The starting design is a 113-residue nanobody set against the DNA-binding protein YbaB from Schaalia hyovaginalis.

Target sequence: MTSEAAMAQIRRIEEQVAQANQRADLMKSFQQRVEELRGTATSQRREVSVQVDSGGRLTDVEFTAGFAKLSTQEMADVFLRTLAAARKDAAATARILAIDTFGEDSPVTEQLLAAYERTMPAAPEETGAPPKNRGPILRREL

Starting nanobody: EVQLVESGGGVVQPGGSLRLSCVASRIILSDYAVAWYRQTPGNQRDWLATILPNGRTLYADSVKGRFTVSRDNAKNTVYLQMNSLRPEDTALYYCRDFDNNYWGQGTLVTVSS

Structure prediction before any mutation:
């Protein structure tokens, strides 16, 4: 092996290490932004507002006087729709963060979003869980 | 058929301002994440800004502080306000329905003396 060939190989390895470090820094930045991510939604008539974390876990709920005017079935329906919308907001935010971090057409972006979507619909953690005013009979005539 | 139509492009001097509009037919834009992109010849489209259904906005670092995305629900229109424009902002600007992956045809912005 010539001295020139050895030095060229060392430079290639150094370039590969630098590229790997850059990718690791971008991944760490993305993971931190996703951990801080919150999805939010408010119902059309502002009866309820919902906040979820990056895993779709409920972290806050706010009800208004308008919510108290709904029937119990309407309360359940508007809450579940608003929760679904908050989860959709979290997912859209995560997609945008990946695009901002890695680029629109990056294979890394596609792989991260596919992995995130597989785990996002998991049952949300019960932090700020819906009130126990909802049961199987809420959707049926008694 | 869903259609997104951008407008408001034109020629502007460096340091100037321009407001782009994106109007949709057959969908309510406030139900979806709507994004602005731009493209220069020979390059991929670059994401610039997004407004989410809840009204939250996100921006690429390259345009933070200069560009503002907003929405007028009564007009079913999303705007991109562009301030402090520079020659490198010259591009074809697109709006995109992020959720359904619809794109407009684009509006040309030229920044030159």
């Amino acid at each position: 092996m010539t001295s020139e060939a050895a030095m060229a190989q060392i430079r290639r390895i150094e370039e590969q290490v630098a590229q790997a470090n850059q990718r690791a820094d971008l991944m760490k930045s993305f993971q931190q932004r996703v951990e801080e991510l919150r999805g939010t939604a408010t119902s059309q008539r502002r009866e309820v507002s919902v906040q979820v974390d990056s895993g779709g876990r409920l972290t806050d709920v706010e009800f208004t006087a308008g919510f108290a005017k709904l029937s119990t079935q309407e309360m359940a329906d508007v809450f579940l729709r608003t929760l679904a919308a908050a989860r959709k907001d979290a997912a859209a935010t995560a997609r945008i963060l990946a695009i901002d971090t890695f680029g629109e057409d990056s294979p890394v972006t596609e792989q991260l979003l596919a992995a995130y979507e597989r785990t996002m619909p998991a049952a949300p953690e019960e932090t700020g869980a819906p009130p126990k005013n909802r049961g199987p009979i809420l959707r049926r005539e008694l | 058929e869903v259609q997104l139509v951008e407008s408001g492009g034109g020629v502007v001097q460096p340091g100037g301002s321009l407001r782009l509009s994106c109007v949709a037919s057959r969908i309510i834009l406030s139900d979806y994440a709507v994004a602005w992109y731009r493209q220069t010849p020979g390059n991929q489209r670059d994401w610039l800004a997004t407004i989410l259904p809840n009204g939250r906005t996100l921006y690429a670092d390259s345009v933070k502080g200069r560009f503002t995305v907003s929405r007028d629900n009564a007009k079913n229109t999303v705007y991109l306000q562009m301030n402090s424009l520079r020659p490198e902002d010259t591009a074809l600007y697109y709006c995109r329905d992020f959720d359904n992956n619809y794109w407009g045809q684009g509006t040309l912005v030229t920044v030159s003396s």

All structures and binding effects here are model predictions, and experiments might show otherwise. Numbering runs sequentially along each chain, without an antibody scheme.

The binder's Trp47, Thr50, Leu58 and Phe98 gather around Ile96 on a target helix. Polar contacts flank this patch: binder Asn54 and Arg56 engage target Asp89, while binder Tyr37 and Arg96 engage target Glu104, in a loop. This is our first working design.

Does changing the binder's phenylalanine 98 to aspartate gain or lose affinity?

Result: It loses a great deal of predicted affinity. This CDR3 ring lies against target Arg95, Ile96 and Ile99, and the candidate has no reliable placement. A short, charged side chain probably cannot cover those nonpolar surfaces, even with an arginine nearby.

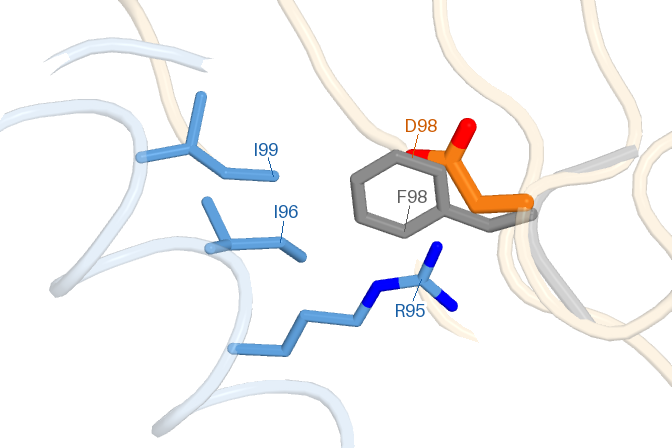
Phenylalanine 98 (gray) to aspartate (orange), overlaid on the earlier pose, with target Arg95, Ile96 and Ile99 in blue. These views use one predicted model apiece and draw its polar contacts as dashes; a bond that most other predictions lack is treated as absent in the text.

What happens if we change arginine 56 to tryptophan, arginine 96 to lysine, phenylalanine 98 to tyrosine and aspartate 99 to lysine?

Result: Predicted binding decreases sharply. Binder Asp99 has no steady contact, but the other changes alter the Phe98 ring and the salt bridges to target Asp89 and Glu104. No dependable pose emerges, and we cannot single out a culprit.

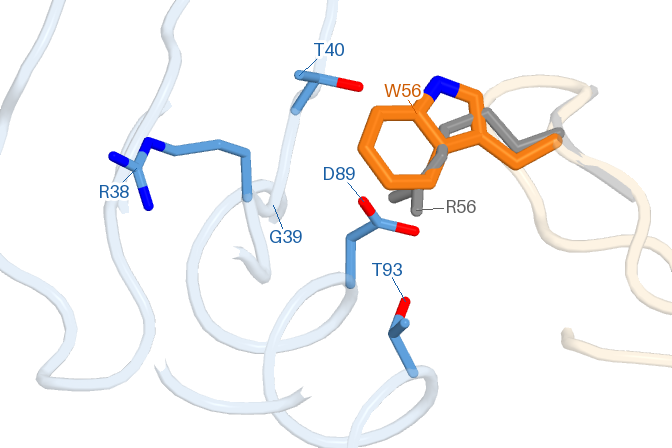
Arginine 56 to tryptophan, overlaid on the earlier pose near target Thr40, Asp89 and Thr93.

Does arginine 56 to glycine leave the nanobody binding better or worse?

Result: Far worse, in the prediction. Glycine has no side chain to continue this CDR2 salt bridge to target Asp89, and it may also loosen the loop. Either could explain why the pose becomes uncertain.

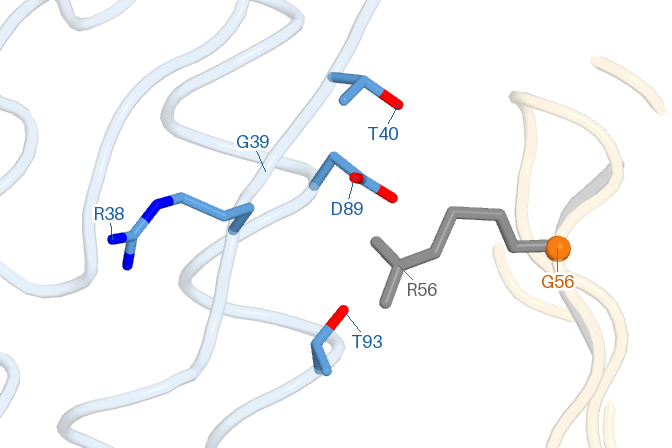
Arginine 56 to glycine, overlaid on the earlier pose near target Thr40, Asp89 and Thr93.

Which direction does binding move with arginine 96 to threonine?

Result: Steeply downward, as modelled. This CDR3 arginine pairs with target Glu104 while sitting near the like charge of target Arg95. Threonine would relieve that repulsion, yet the candidate finds no convincing fit, suggesting that the salt bridge matters more.

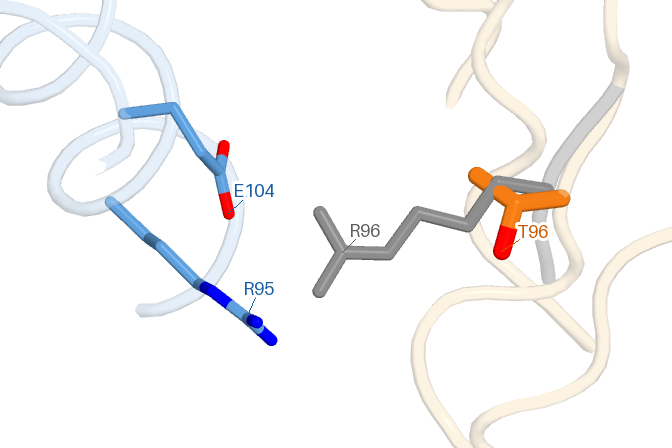
Arginine 96 to threonine, overlaid on the earlier pose near target Arg95 and Glu104.

Does leucine 58 to isoleucine enhance binding?

Result: Yes, it enhances predicted binding, and it enters the working design. Leucine at this CDR2 position rests against target Thr93 and Ile96, whereas isoleucine keeps only Ile96. Both suit a hydrophobic neighbor, but the contacts do not explain the gain.

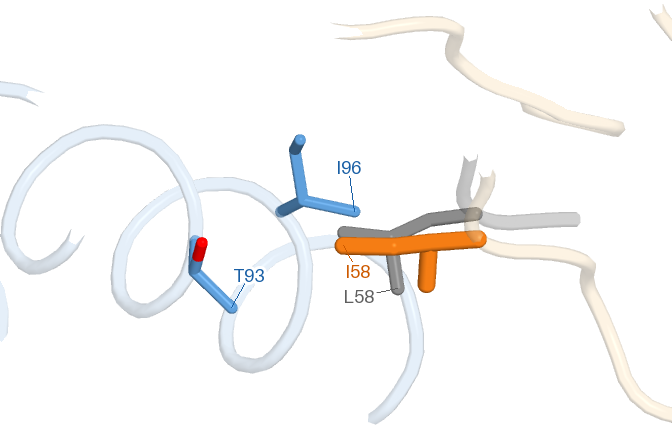
Leucine 58 to isoleucine, with target Thr93 and Ile96.

Is threonine 50 to tryptophan deleterious to binding?

Result: Yes, it is predicted to be strongly deleterious. The small CDR2 threonine fits against target Ile96. Tryptophan leaves the pose unresolved, perhaps because its double ring crowds the center of the interface.

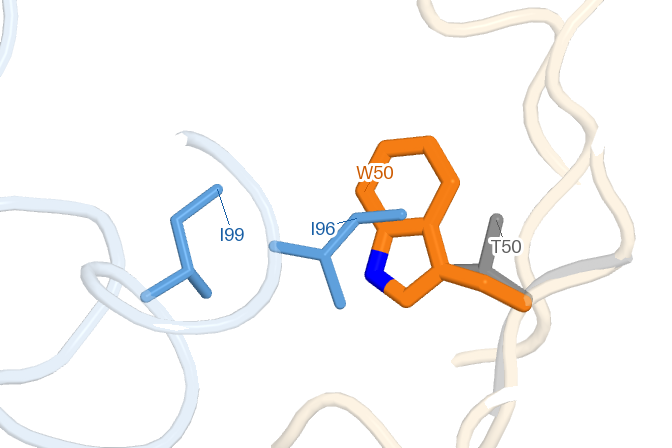
Threonine 50 to tryptophan, overlaid on the earlier pose near target Ile96 and Ile99.

Does the binder gain or lose affinity with arginine 56 to tyrosine?

Result: It loses heavily in computed affinity. In the working design, the arginine bridges to target Asp89 and hydrogen-bonds to target Thr93. Tyrosine can donate a hydrogen bond but yields no trustworthy pose, which points to a need for arginine's charge or reach.

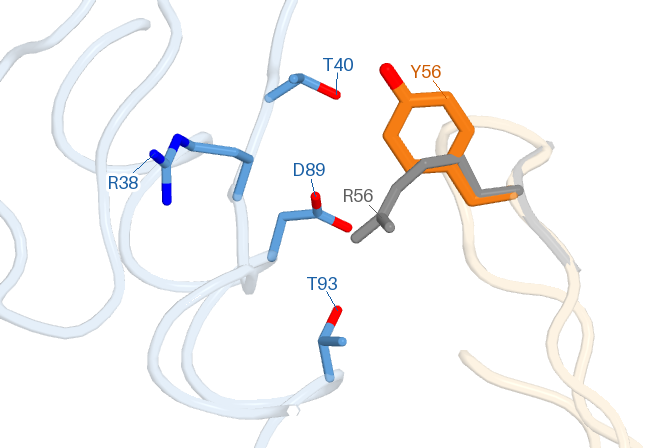
Arginine 56 to tyrosine, overlaid on the earlier pose near target Thr40, Asp89 and Thr93.

What happens to binding when we change proline 53 to valine?

Result: Predicted binding increases, and Val53 joins the working design. Neither residue makes steady contact with the target, so direct contacts offer no explanation. Releasing proline's backbone constraint might help CDR2 settle.

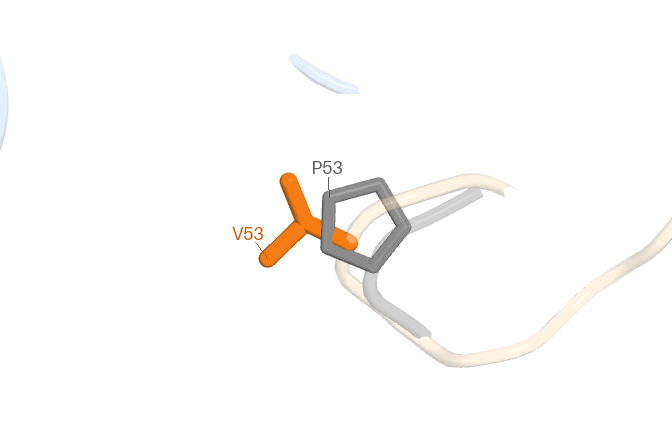
Proline 53 to valine, with no target residue close enough to draw.

Is binding better or worse with leucine 52 to tyrosine, isoleucine 58 to methionine, arginine 96 to tyrosine and phenylalanine 98 to asparagine?

Result: Much worse, by prediction. Binder Leu52, Ile58 and Phe98 all press against target Ile96, and binder Arg96 pairs with target Glu104. The candidate cannot be placed reliably, plausibly because packing and charge pairing suffer together.

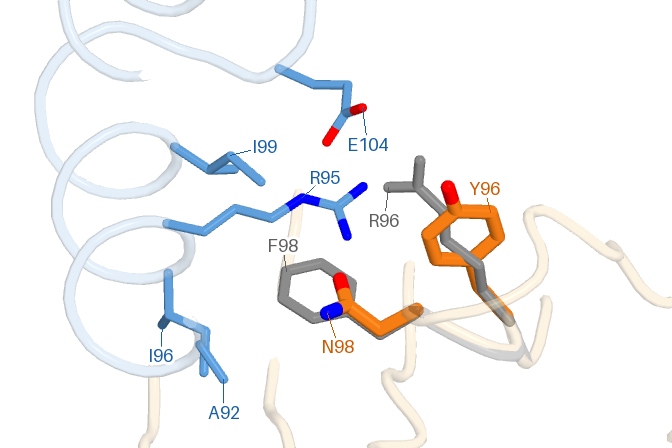
Phenylalanine 98 to asparagine and arginine 96 to tyrosine, overlaid on the earlier pose near target Arg95, Ile96, Ile99 and Glu104.

Which way does binding move with tyrosine 32 to asparagine, alanine 33 to valine, isoleucine 58 to leucine and asparagine 101 to aspartate?

Result: Upward, in the model, and the working design takes all four. In CDR1, Val33 grazes target Ala92 and Ile96, where alanine had no steady contact. Binder Leu58 still meets target Ile96, binder Leu52 eases away from it, and positions 32 and 101 remain without steady partners. Valine may extend the hydrophobic patch, but no change can claim the credit alone.

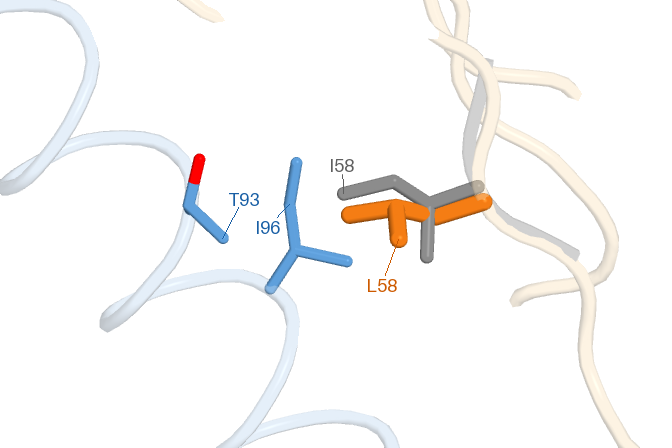
Isoleucine 58 to leucine, with target Thr93 and Ile96.

In this new setting, does threonine 50 to tryptophan enhance binding?

Result: No, it greatly reduces predicted binding. Threonine still sits against target Ile96, and tryptophan again gives no secure placement. The repeat supports the idea that space here is tight.

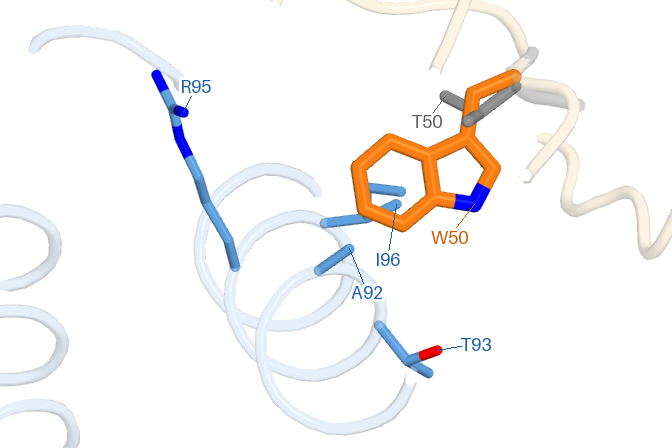
Threonine 50 to tryptophan, overlaid on the earlier pose near target Ala92, Thr93, Arg95 and Ile96.

Is it deleterious to combine valine 33 to phenylalanine, threonine 50 to valine, arginine 56 to asparagine and arginine 96 to tyrosine?

Result: Yes, severely so for computed binding. Two neighbors of target Ile96 change, the positive partners of target Asp89 and Glu104 disappear, and the pose is uncertain. Losing the arginines is a likely cause, so we cannot judge the other changes separately.

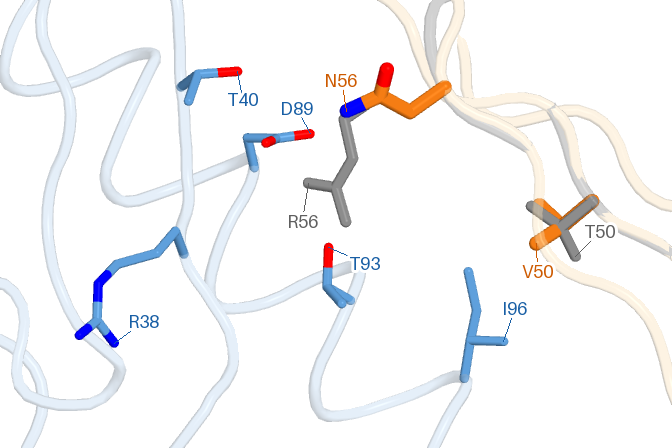
Arginine 56 to asparagine and threonine 50 to valine, overlaid on the earlier pose near target Asp89, Thr93 and Ile96.

Does leucine 52 to alanine leave binding better or worse?

Result: Far worse, as predicted. This CDR2 leucine only brushes target Asp89, Ala92, Thr93 and Ile96, and alanine retains just a light touch on Asp89. Those faint contacts may add up, or leucine may support the loop's shape.

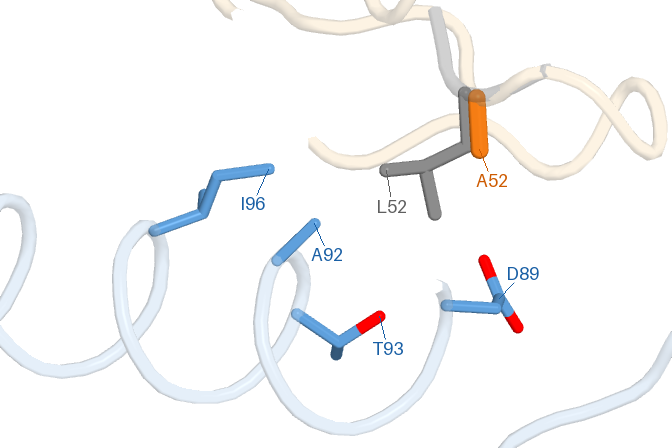
Leucine 52 to alanine, with target Asp89, Ala92, Thr93 and Ile96.

Does phenylalanine 98 to arginine gain or lose affinity?

Result: It loses much of its modelled affinity. The ring covering target Arg95, Ile96 and Ile99 is gone, and no clear pose remains. Arginine probably matches the isoleucines poorly and may repel target Arg95.

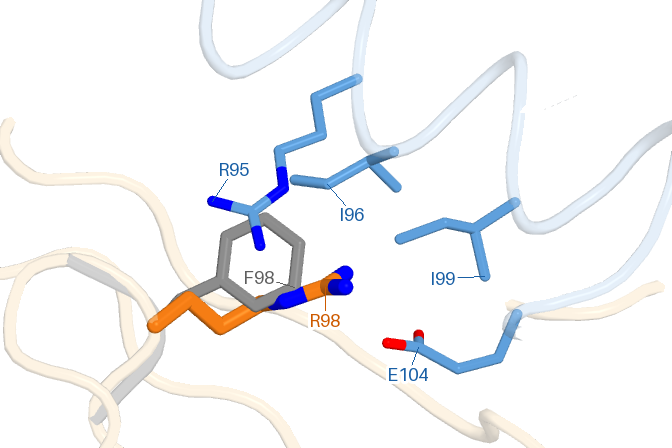
Phenylalanine 98 to arginine, overlaid on the earlier pose near target Arg95, Ile96, Ile99 and Glu104.

What happens to binding if we change tyrosine 59 to phenylalanine?

Result: Predicted binding stays about the same, and the working design keeps tyrosine. Neither ring at this CDR2 position steadily contacts the target, so the hydroxyl seems to contribute little.

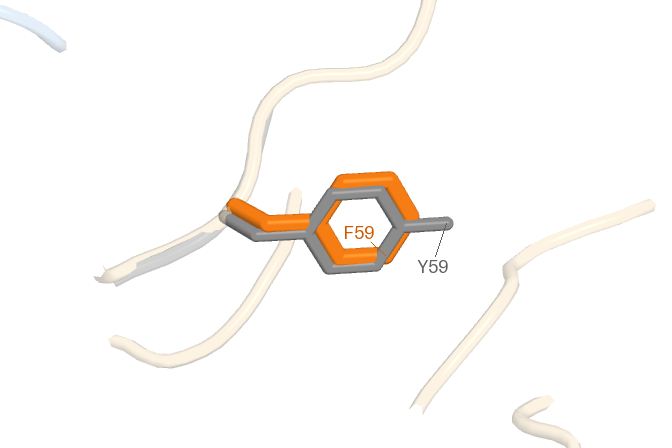
Tyrosine 59 to phenylalanine, with no target residue close enough to draw.

The best design overall carries tyrosine 32 to asparagine, alanine 33 to valine, proline 53 to valine and asparagine 101 to aspartate, with position 58 back at leucine. It is predicted to bind far better than the start, through a confidently modelled interface.

Final nanobody: EVQLVESGGGVVQPGGSLRLSCVASRIILSDNVVAWYRQTPGNQRDWLATILVNGRTLYADSVKGRFTVSRDNAKNTVYLQMNSLRPEDTALYYCRDFDNDYWGQGTLVTVSS

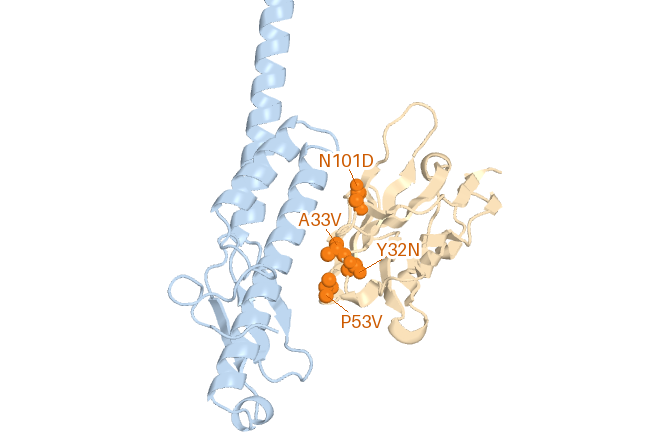
The final complex, with the target pale blue, the binder pale orange and side chains that differ from the start as orange spheres.

So what does this target want from a binder? The predictions favor a snug, largely nonpolar cover over target Ile96 and Ile99. The binder supplies it with aromatic Trp47 and Phe98, a small Thr50, Leu52, and leucine or isoleucine at 58. They also favor valine over proline at binder position 53, despite its lack of steady contact.

Around that center, the favored design keeps binder Arg56 paired with target Asp89 and binder Arg96 with target Glu104. Binder Asn54 hydrogen-bonds to target Thr40 and Asp89, and in the framework, Tyr37 hydrogen-bonds to target Glu104 while Gln44 rests against target Asp105. These three, like Trp47, are never varied here. The predictions argue against trading either arginine for an uncharged residue, putting either charge at 98, forcing tryptophan into 50, or trimming 52 to alanine.